Designing a nanobody against a DUF2283 domain-containing protein

The target was a DUF2283 domain-containing protein from Actinomycetes, possibly one domain of it: MRTTFDAEVDAAYITLVPETESGRSVRNEVVDIAGGTVVLDFDQSGMLLGLEILGATKLLDGVFLAGAERIDR

The starting nanobody, numbered sequentially rather than by an antibody scheme, was: QVQLQESGGGLVQPGGSLRLSCAASGRIPNVLFASWFRQAPGKEREFVAVAVLAGGRVFYADSVQGRFTVSRDDAKNTVYLQMNSLKPEDTAVYYCAISTTSFRRGGYDYWGQGTQVTVSA

Predicted starting complex, target first:
């Protein structure tokens, strides 16, 4: 499980599979909640590939985010 | 090859308004996020706003919250940035960027060439 965090945009991505190739995600489900938005990425077979979290500092624990790989600048 | 094109920049007085447009030259499948960035001379690029196209939510940088508004026309594949109460600090080249299903790398797949916004007395 790999987590990236872009502090400039306040977005995090949680990868639930070992490898994800560009274009593997073919469907998204969007959940709007207080403080942010969660996007679920699925492949063609319906497997959940990962989670995109906008509003990451509002939705995720700060210790959890501190352990994420920073990808901003 | 699809390109993004910004327009609507120009010279404006402090307190004024501008509306920027970001239009794609062709179809971009699976657009998920549309974002605005800006870069002033000699500074690093700065995040301005991100719109979640499927859900309609927009998140703004603190420096522009309450002054800037993102909207879109899905039929025209165009995203707008309405900039009100402009300040000299808003002077920059403004870029739009589009992310599709490649969020796993944390990047944007398409970038515009930029449009200059100048706020000066």
């Amino acid at each position: 499980m790999r987590t990236t965090f872009d502090a400039e945009v306040d977005a995090a991505y949680i990868t639930l599979v070992p490898e994800t190739e560009s274009g593997r995600s073919v469907r998204n489900e969007v959940v709007d909640i207080a403080g942010g938005t969660v996007v679920l990425d699925f492949d063609q077979s319906g497997m959940l590939l990962g989670l995109e979290i906008l509003g990451a500092t509002k939705l995720l624990d700060g210790v959890f985010l501190a352990g994420a790989e920073r990808i901003d600048r | 090859q699809v390109q993004l094109q910004e327009s609507g920049g120009g010279l404006v007085q402090p307190g004024g308004s501008l509306r920027l447009s970001c239009a794609a030259s062709g179809r971009i499948p699976n657009v998920l996020f549309a974002s605005w960035f800006r870069q002033a001379p000699g500074k690093e690029r700065e995040f301005v706003a991100v719109a979640v196209l499927a859900g309609g939510r927009v998140f703004y940088a603190d420096s522009v919250q309450g002054r800037f508004t993102v909207s879109r026309d899905d039929a025209k594949n165009t995203v707008y940035l309405q900039m009100n109460s402009l300040k000299p600090e808003d002077t920059a080249v403004y870029y739009c960027a589009i992310s599709t299903t490649s969020f796993r790398r944390g990047g944007y797949d398409y970038w515009g060439q930029g449009t200059q916004v100048t706020v000066s007395a």

All structures and binding effects described here were computed, and none was measured.

The first trial made the replacement V52M in the binder's CDR2. The starting design had no reliable placement on the target, so V52 had no known partners. Predicted binding was weaker. The longer, more flexible methionine left the placement just as uncertain, and the starting design remained the current lead.

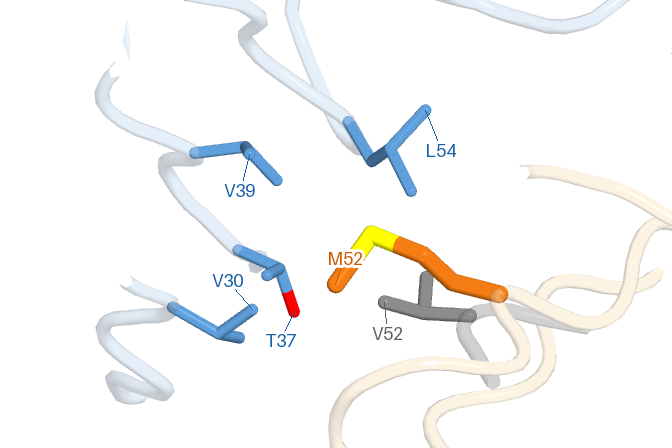
V52M near target V30, T37, V39 and L54, with the old side chain gray, the new one orange and target residues blue. Here and below, any dashes link polar atoms that lie close in one sampled model; the discussion ignores those that don't recur across predictions.

The second trial, F33L, exchanged an aromatic ring in CDR1, also without defined contacts, for a smaller aliphatic group. The calculation disfavored it. The complex was still unresolved, so no particular interaction could be blamed.

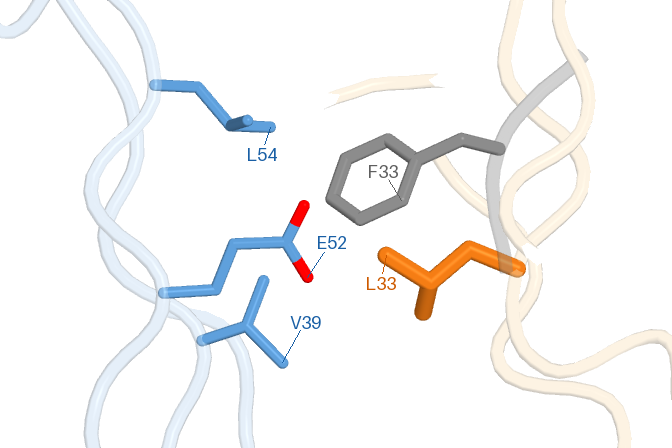
F33L near target V39, E52 and L54.

In the third trial, T101L put a hydrophobic side chain into CDR3 in place of a small polar one whose neighbors were unknown. This variant was expected to be a weaker binder, and it too lacked a dependable position on the target.

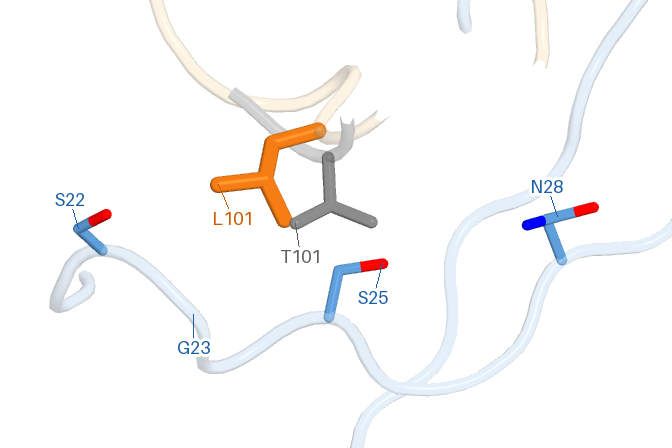
T101L with target S22, G23, S25 and N28.

The fourth trial returned to the binder's V52, still without assigned partners, with V52F. The replacement was predicted to destabilize the complex. Both methionine and phenylalanine were larger than valine, which may have meant that room was limited, but there were no trustworthy contacts to check this against.

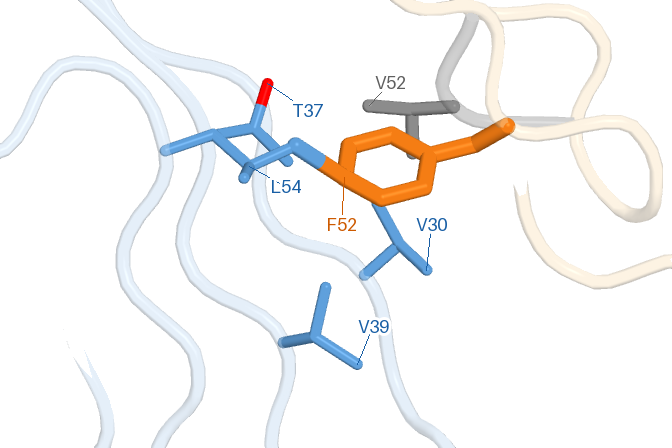
V52F near target V30, T37, V39 and L54.

The fifth trial combined L32N+F33V+R57Y, reducing hydrophobic bulk in CDR1 and removing a positive charge from CDR2. None of the old residues had established contacts. The variant was predicted to bind more weakly. Its orientation stayed uncertain, and the loss could not be divided among the three replacements.

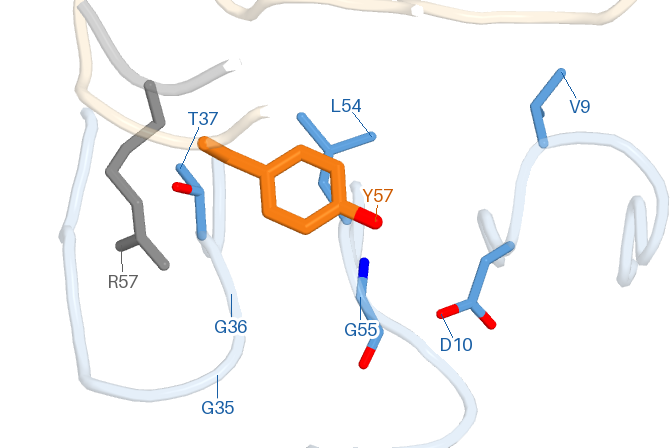
R57Y with target V9, D10, G35, G36, T37, L54 and G55.

The sixth trial, F59D, turned a CDR2 phenylalanine with no identifiable partners into a small acid. It was disfavored by the calculation, again without a credible binding arrangement to explain why. The starting design was still the current lead.

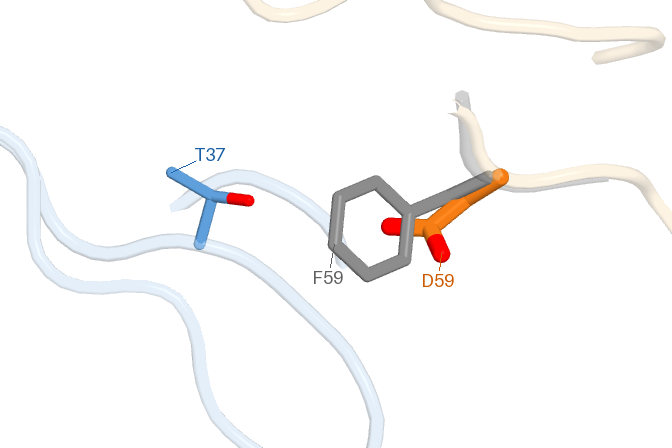
F59D near target T37, with the old binder laid onto the new pose.

The seventh trial, Y108D, replaced a CDR3 tyrosine, likewise without defined contacts, by aspartate. Predicted binding was stronger, and this variant became the current lead. D108 made no persistent contact with the target, so the gain had no direct explanation. An effect on the shape of CDR3 was one possibility.

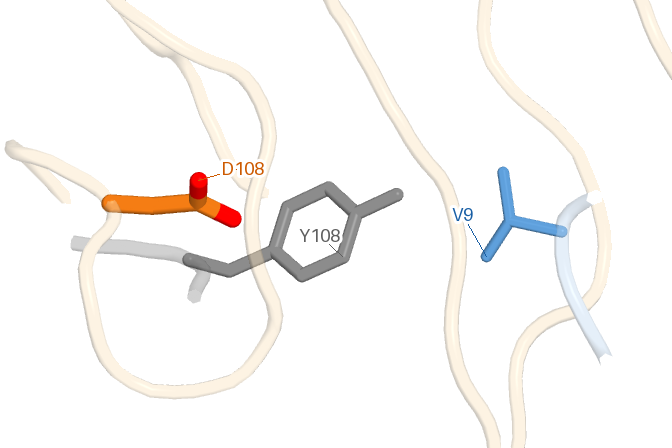
Y108D with target V9.

The eighth trial was F103Y in CDR3. In the current lead, F103 rested against target V9 while its backbone hydrogen-bonded to target E52. Predicted binding was essentially unchanged. Tyrosine preserved both interactions and also leaned on E52, so the extra hydroxyl seemed to be tolerated without adding much. Phenylalanine stayed.

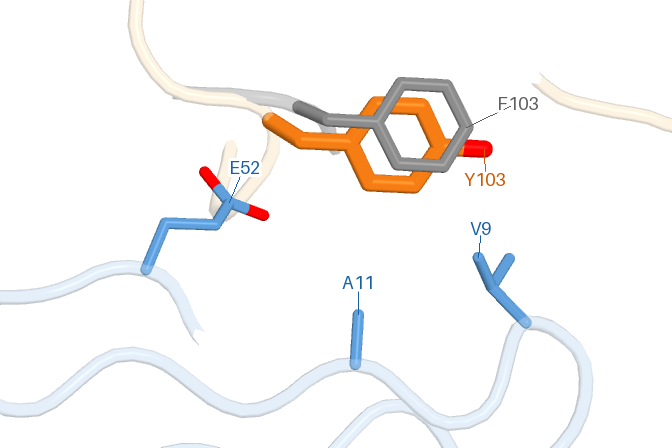
F103Y beside target V9, A11 and E52.

The ninth trial, S102T, added a methyl group to a CDR3 serine that lay against target Y13. The replacement was predicted to stabilize the complex and was carried forward. T102 only grazed target Y13, D41 and E52, but elsewhere the binder's E46 was no longer close to target E8. Relief of that repulsion between acids may have helped, as may threonine's branched side chain, which restricts backbone motion.

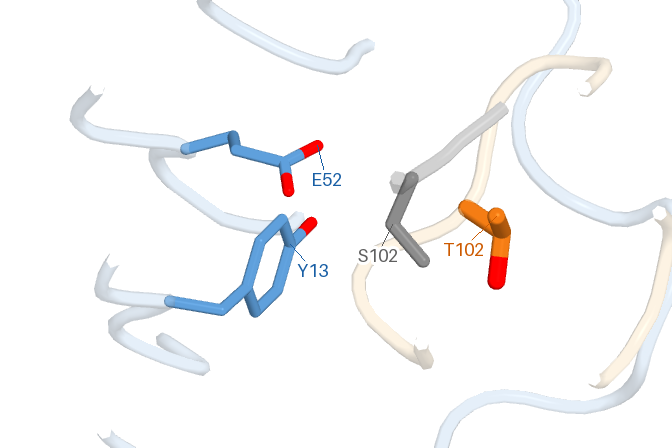
S102T beside target Y13 and E52.

The tenth trial tested R105L in CDR3, where the arginine formed a salt bridge with target E52. The variant was predicted to bind more weakly and was set aside. L105 found no lasting partner on the target. In this version of the loop, a charge pair had apparently been given up with nothing gained in return.

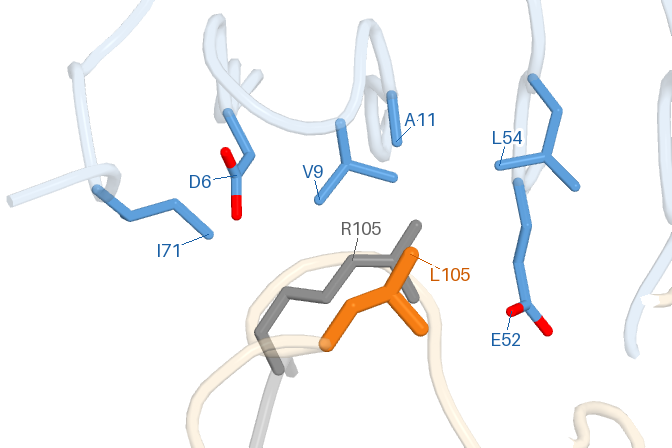
R105L with target D6, V9, A11, E52, L54 and I71.

The eleventh trial combined A54E+T100S+T101H. The binder's A54, in CDR2, sat against target V30. In CDR3, T100 had no regular partner and T101 only brushed target S25. The calculation favored the combination, which became the current lead. Binder E54 kept the contact with V30, S100 lightly touched target E52, and H101 did the same with target D41 and E52. Small polar groups and histidine can donate hydrogen bonds to such acids, which may have suited this patch, but no single replacement could be credited.

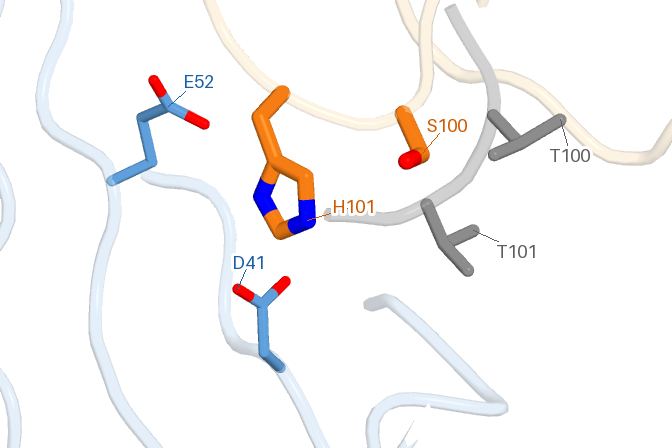
T100S and T101H near target D41 and E52, with the old binder laid onto the new pose.

The twelfth trial, F59V, shrank a CDR2 ring that now lay across target G36, T37 and L54. Predicted binding was much weaker, so F59 stayed. Valine reached only L54, and a new contact between binder V50 and that leucine did not make up the difference. Glycine has no side chain and leaves its backbone open to a flat ring, so broad coverage probably mattered more here than hydrophobicity alone. The earlier result with aspartate was consistent with this.

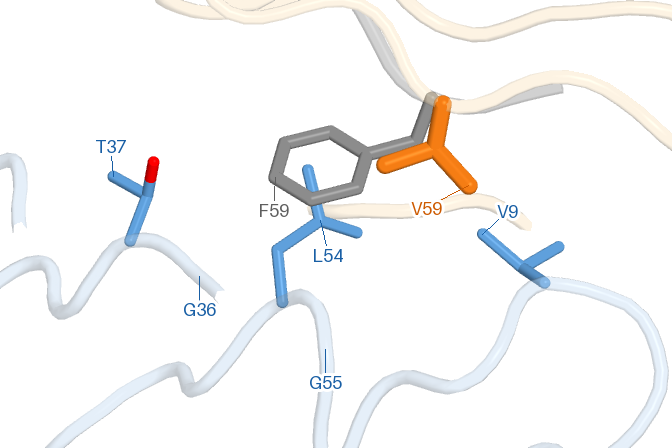
F59V with target V9, G36, T37, L54 and G55.

The thirteenth trial was R104Y in CDR3. The arginine lay along target D6, I71 and D72 and formed salt bridges with target D6 and E8. The replacement was predicted to destabilize the complex and was dropped. Tyrosine kept only the I71 contact, while binder T102 lost target A11 and binder R105 lost target Y13. A neutral ring could not pair with the acids, and losing that attachment seemed to loosen neighboring parts of the loop.

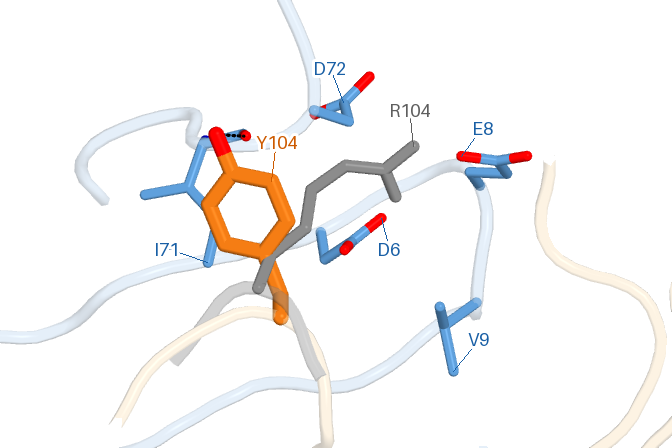
R104Y beside target D6, E8, V9, I71 and D72.

The fourteenth trial made T102D. By now the binder's T102 nestled against target A11, E52 and L54, hydrogen-bonding to E52 through both its backbone and its side chain. The variant was expected to be a much weaker binder, and threonine was retained. D102 kept the backbone bond and touched target Y13, but placed its negative charge close to E52.

The effects spread. Binder F33 lost target L54, and framework residue F47 lost its contact and backbone hydrogen bond with target E8. New interactions of binder N30, L32 and R57 with target V26, V39 and T37, respectively, did not compensate. The likely cause was repulsion where a hydroxyl, which serine and threonine both offered, could have served as a donor.

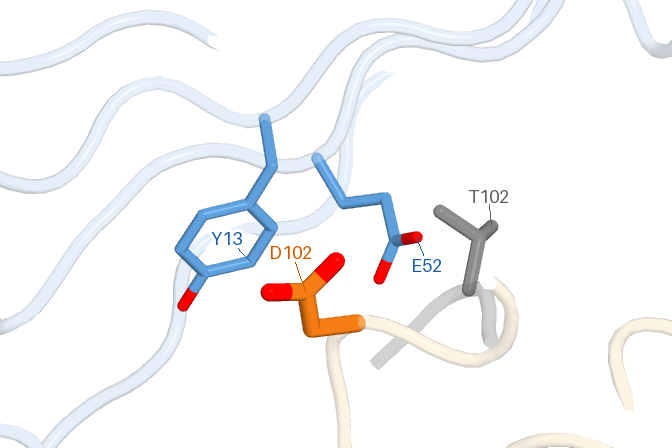
T102D near target Y13 and E52, with the old binder laid onto the new pose.

The fifteenth trial repeated R105L, now in a lead carrying A54E+T100S+T101H. Here R105 lay against target Y13 and still formed its salt bridge with target E52. This time the variant was predicted to bind more tightly, and it became the current lead. L105 fitted against target Y13, E52 and I71, whereas in the tenth trial it had found no partner. The intervening replacements had probably positioned the loop so that leucine could bury enough surface to outweigh the lost salt bridge. The value of a replacement depended on the sequence around it.

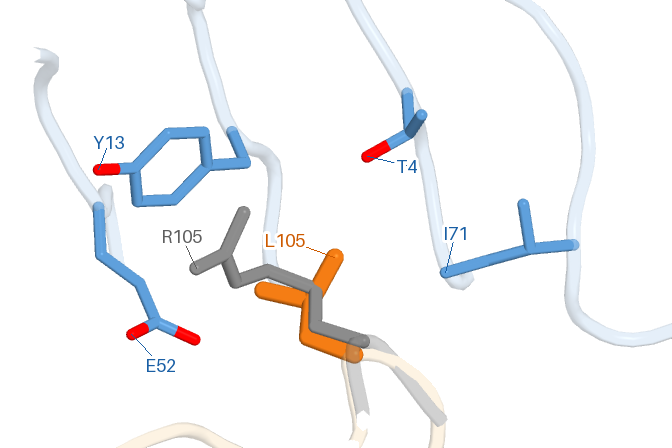
R105L beside target T4, Y13, E52 and I71.

The sixteenth trial, R104D, reversed the charge of the CDR3 arginine that still touched target D6, I71 and D72 and paired with D6 and E8. The calculation strongly disfavored it, and R104 stayed. Aspartate made only a glancing contact with I71, and the binder shifted on the target. Binder T102 lost target V9 and A11 as well as a hydrogen bond to target E52. Together with the tyrosine result, this suggested that the acidic patch needed a positive partner: removing the charge was costly, and reversing it was more so.

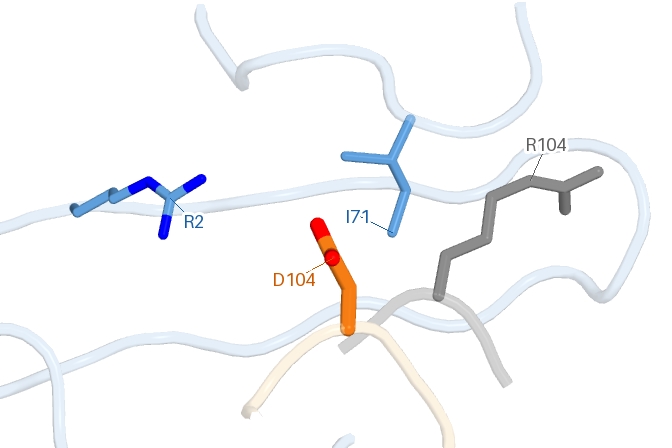
R104D with target R2 and I71, with the old binder laid onto the new pose.

The seventeenth trial, E54Q, neutralized the CDR2 glutamate resting on target V30. Predicted binding was about the same, and the current lead kept glutamate. Glutamine touched V30 too, as alanine once had. The contact probably relied on the carbon portion of the side chain, with the charge mattering little.

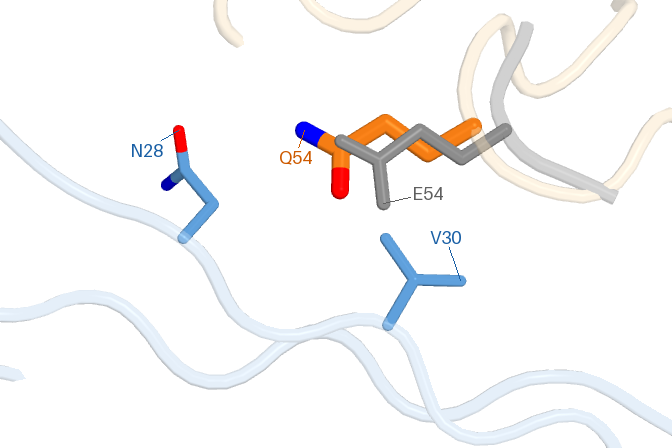
E54Q near target N28 and V30.

The eighteenth trial, G55T, gave a side chain to a CDR2 glycine that only skimmed target D32. It was predicted to stabilize the complex and was kept. T55 settled against D32, and the binder's R57 gained a salt bridge with that aspartate and a hydrogen bond to the backbone of target A34. Threonine may have both filled a gap and steadied the loop so that the nearby arginine could engage.

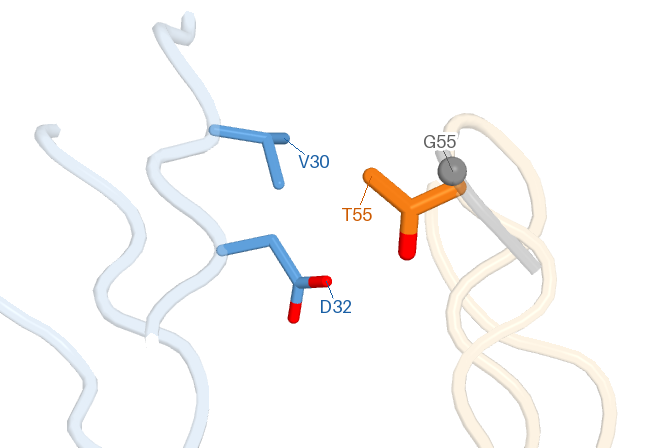
G55T beside target V30 and D32.

That variant was the best design overall, carrying A54E+G55T+T100S+T101H+S102T+R105L+Y108D. It was expected to be a far stronger binder than the starting nanobody, and its interface was predicted with confidence.

Its sequence was: QVQLQESGGGLVQPGGSLRLSCAASGRIPNVLFASWFRQAPGKEREFVAVAVLETGRVFYADSVQGRFTVSRDDAKNTVYLQMNSLKPEDTAVYYCAISSHTFRLGGDDYWGQGTQVTVSA

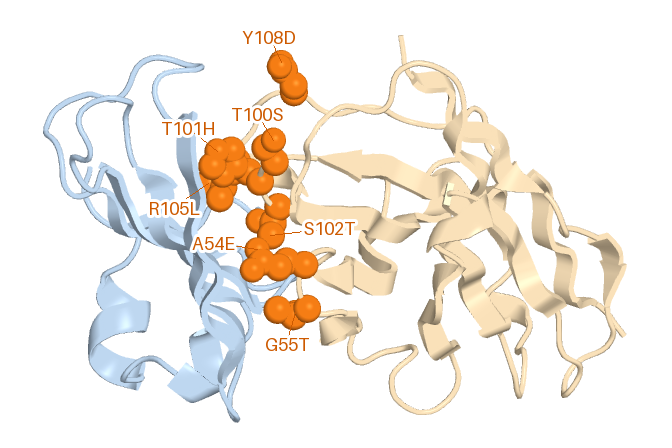
The whole final complex, with the target pale blue, the binder pale orange and side chains that differ from the start shown as orange spheres.

The predictions favored a binder that met this target's acids with positive charges or hydrogen-bond donors and covered the nonpolar surface between them. In CDR3, position 104 called for arginine, which paired with target D6 and E8 and hydrogen-bonded to the backbone of target I71. Position 102 suited threonine, which fitted against target V9, A11 and L54 and, like binder H101, hydrogen-bonded to target E52. Leucine was preferred at 105, but only in a loop where it reached target Y13 and I71.

In CDR2, the calculations favored a broad aromatic ring at 59, over target G36, T37 and L54, and threonine at 55 beside target D32. Binder R57 paired with that aspartate and bonded to the backbone of target I33, A34 and G36. Binder V52 on target T37, F33 on target E52 and L54, and L32 on target N28 added to the interface, as did framework F47 on target E8 and V9. Binder positions 54 and 103 tolerated conservative replacements.

The predictions argued most strongly against acids at binder positions 102 and 104 and against a small side chain at 59. Removing the positive charge at 104 was also disfavored. So were enlarging V52 and shrinking F33, although those were tested only while the binder's placement was uncertain.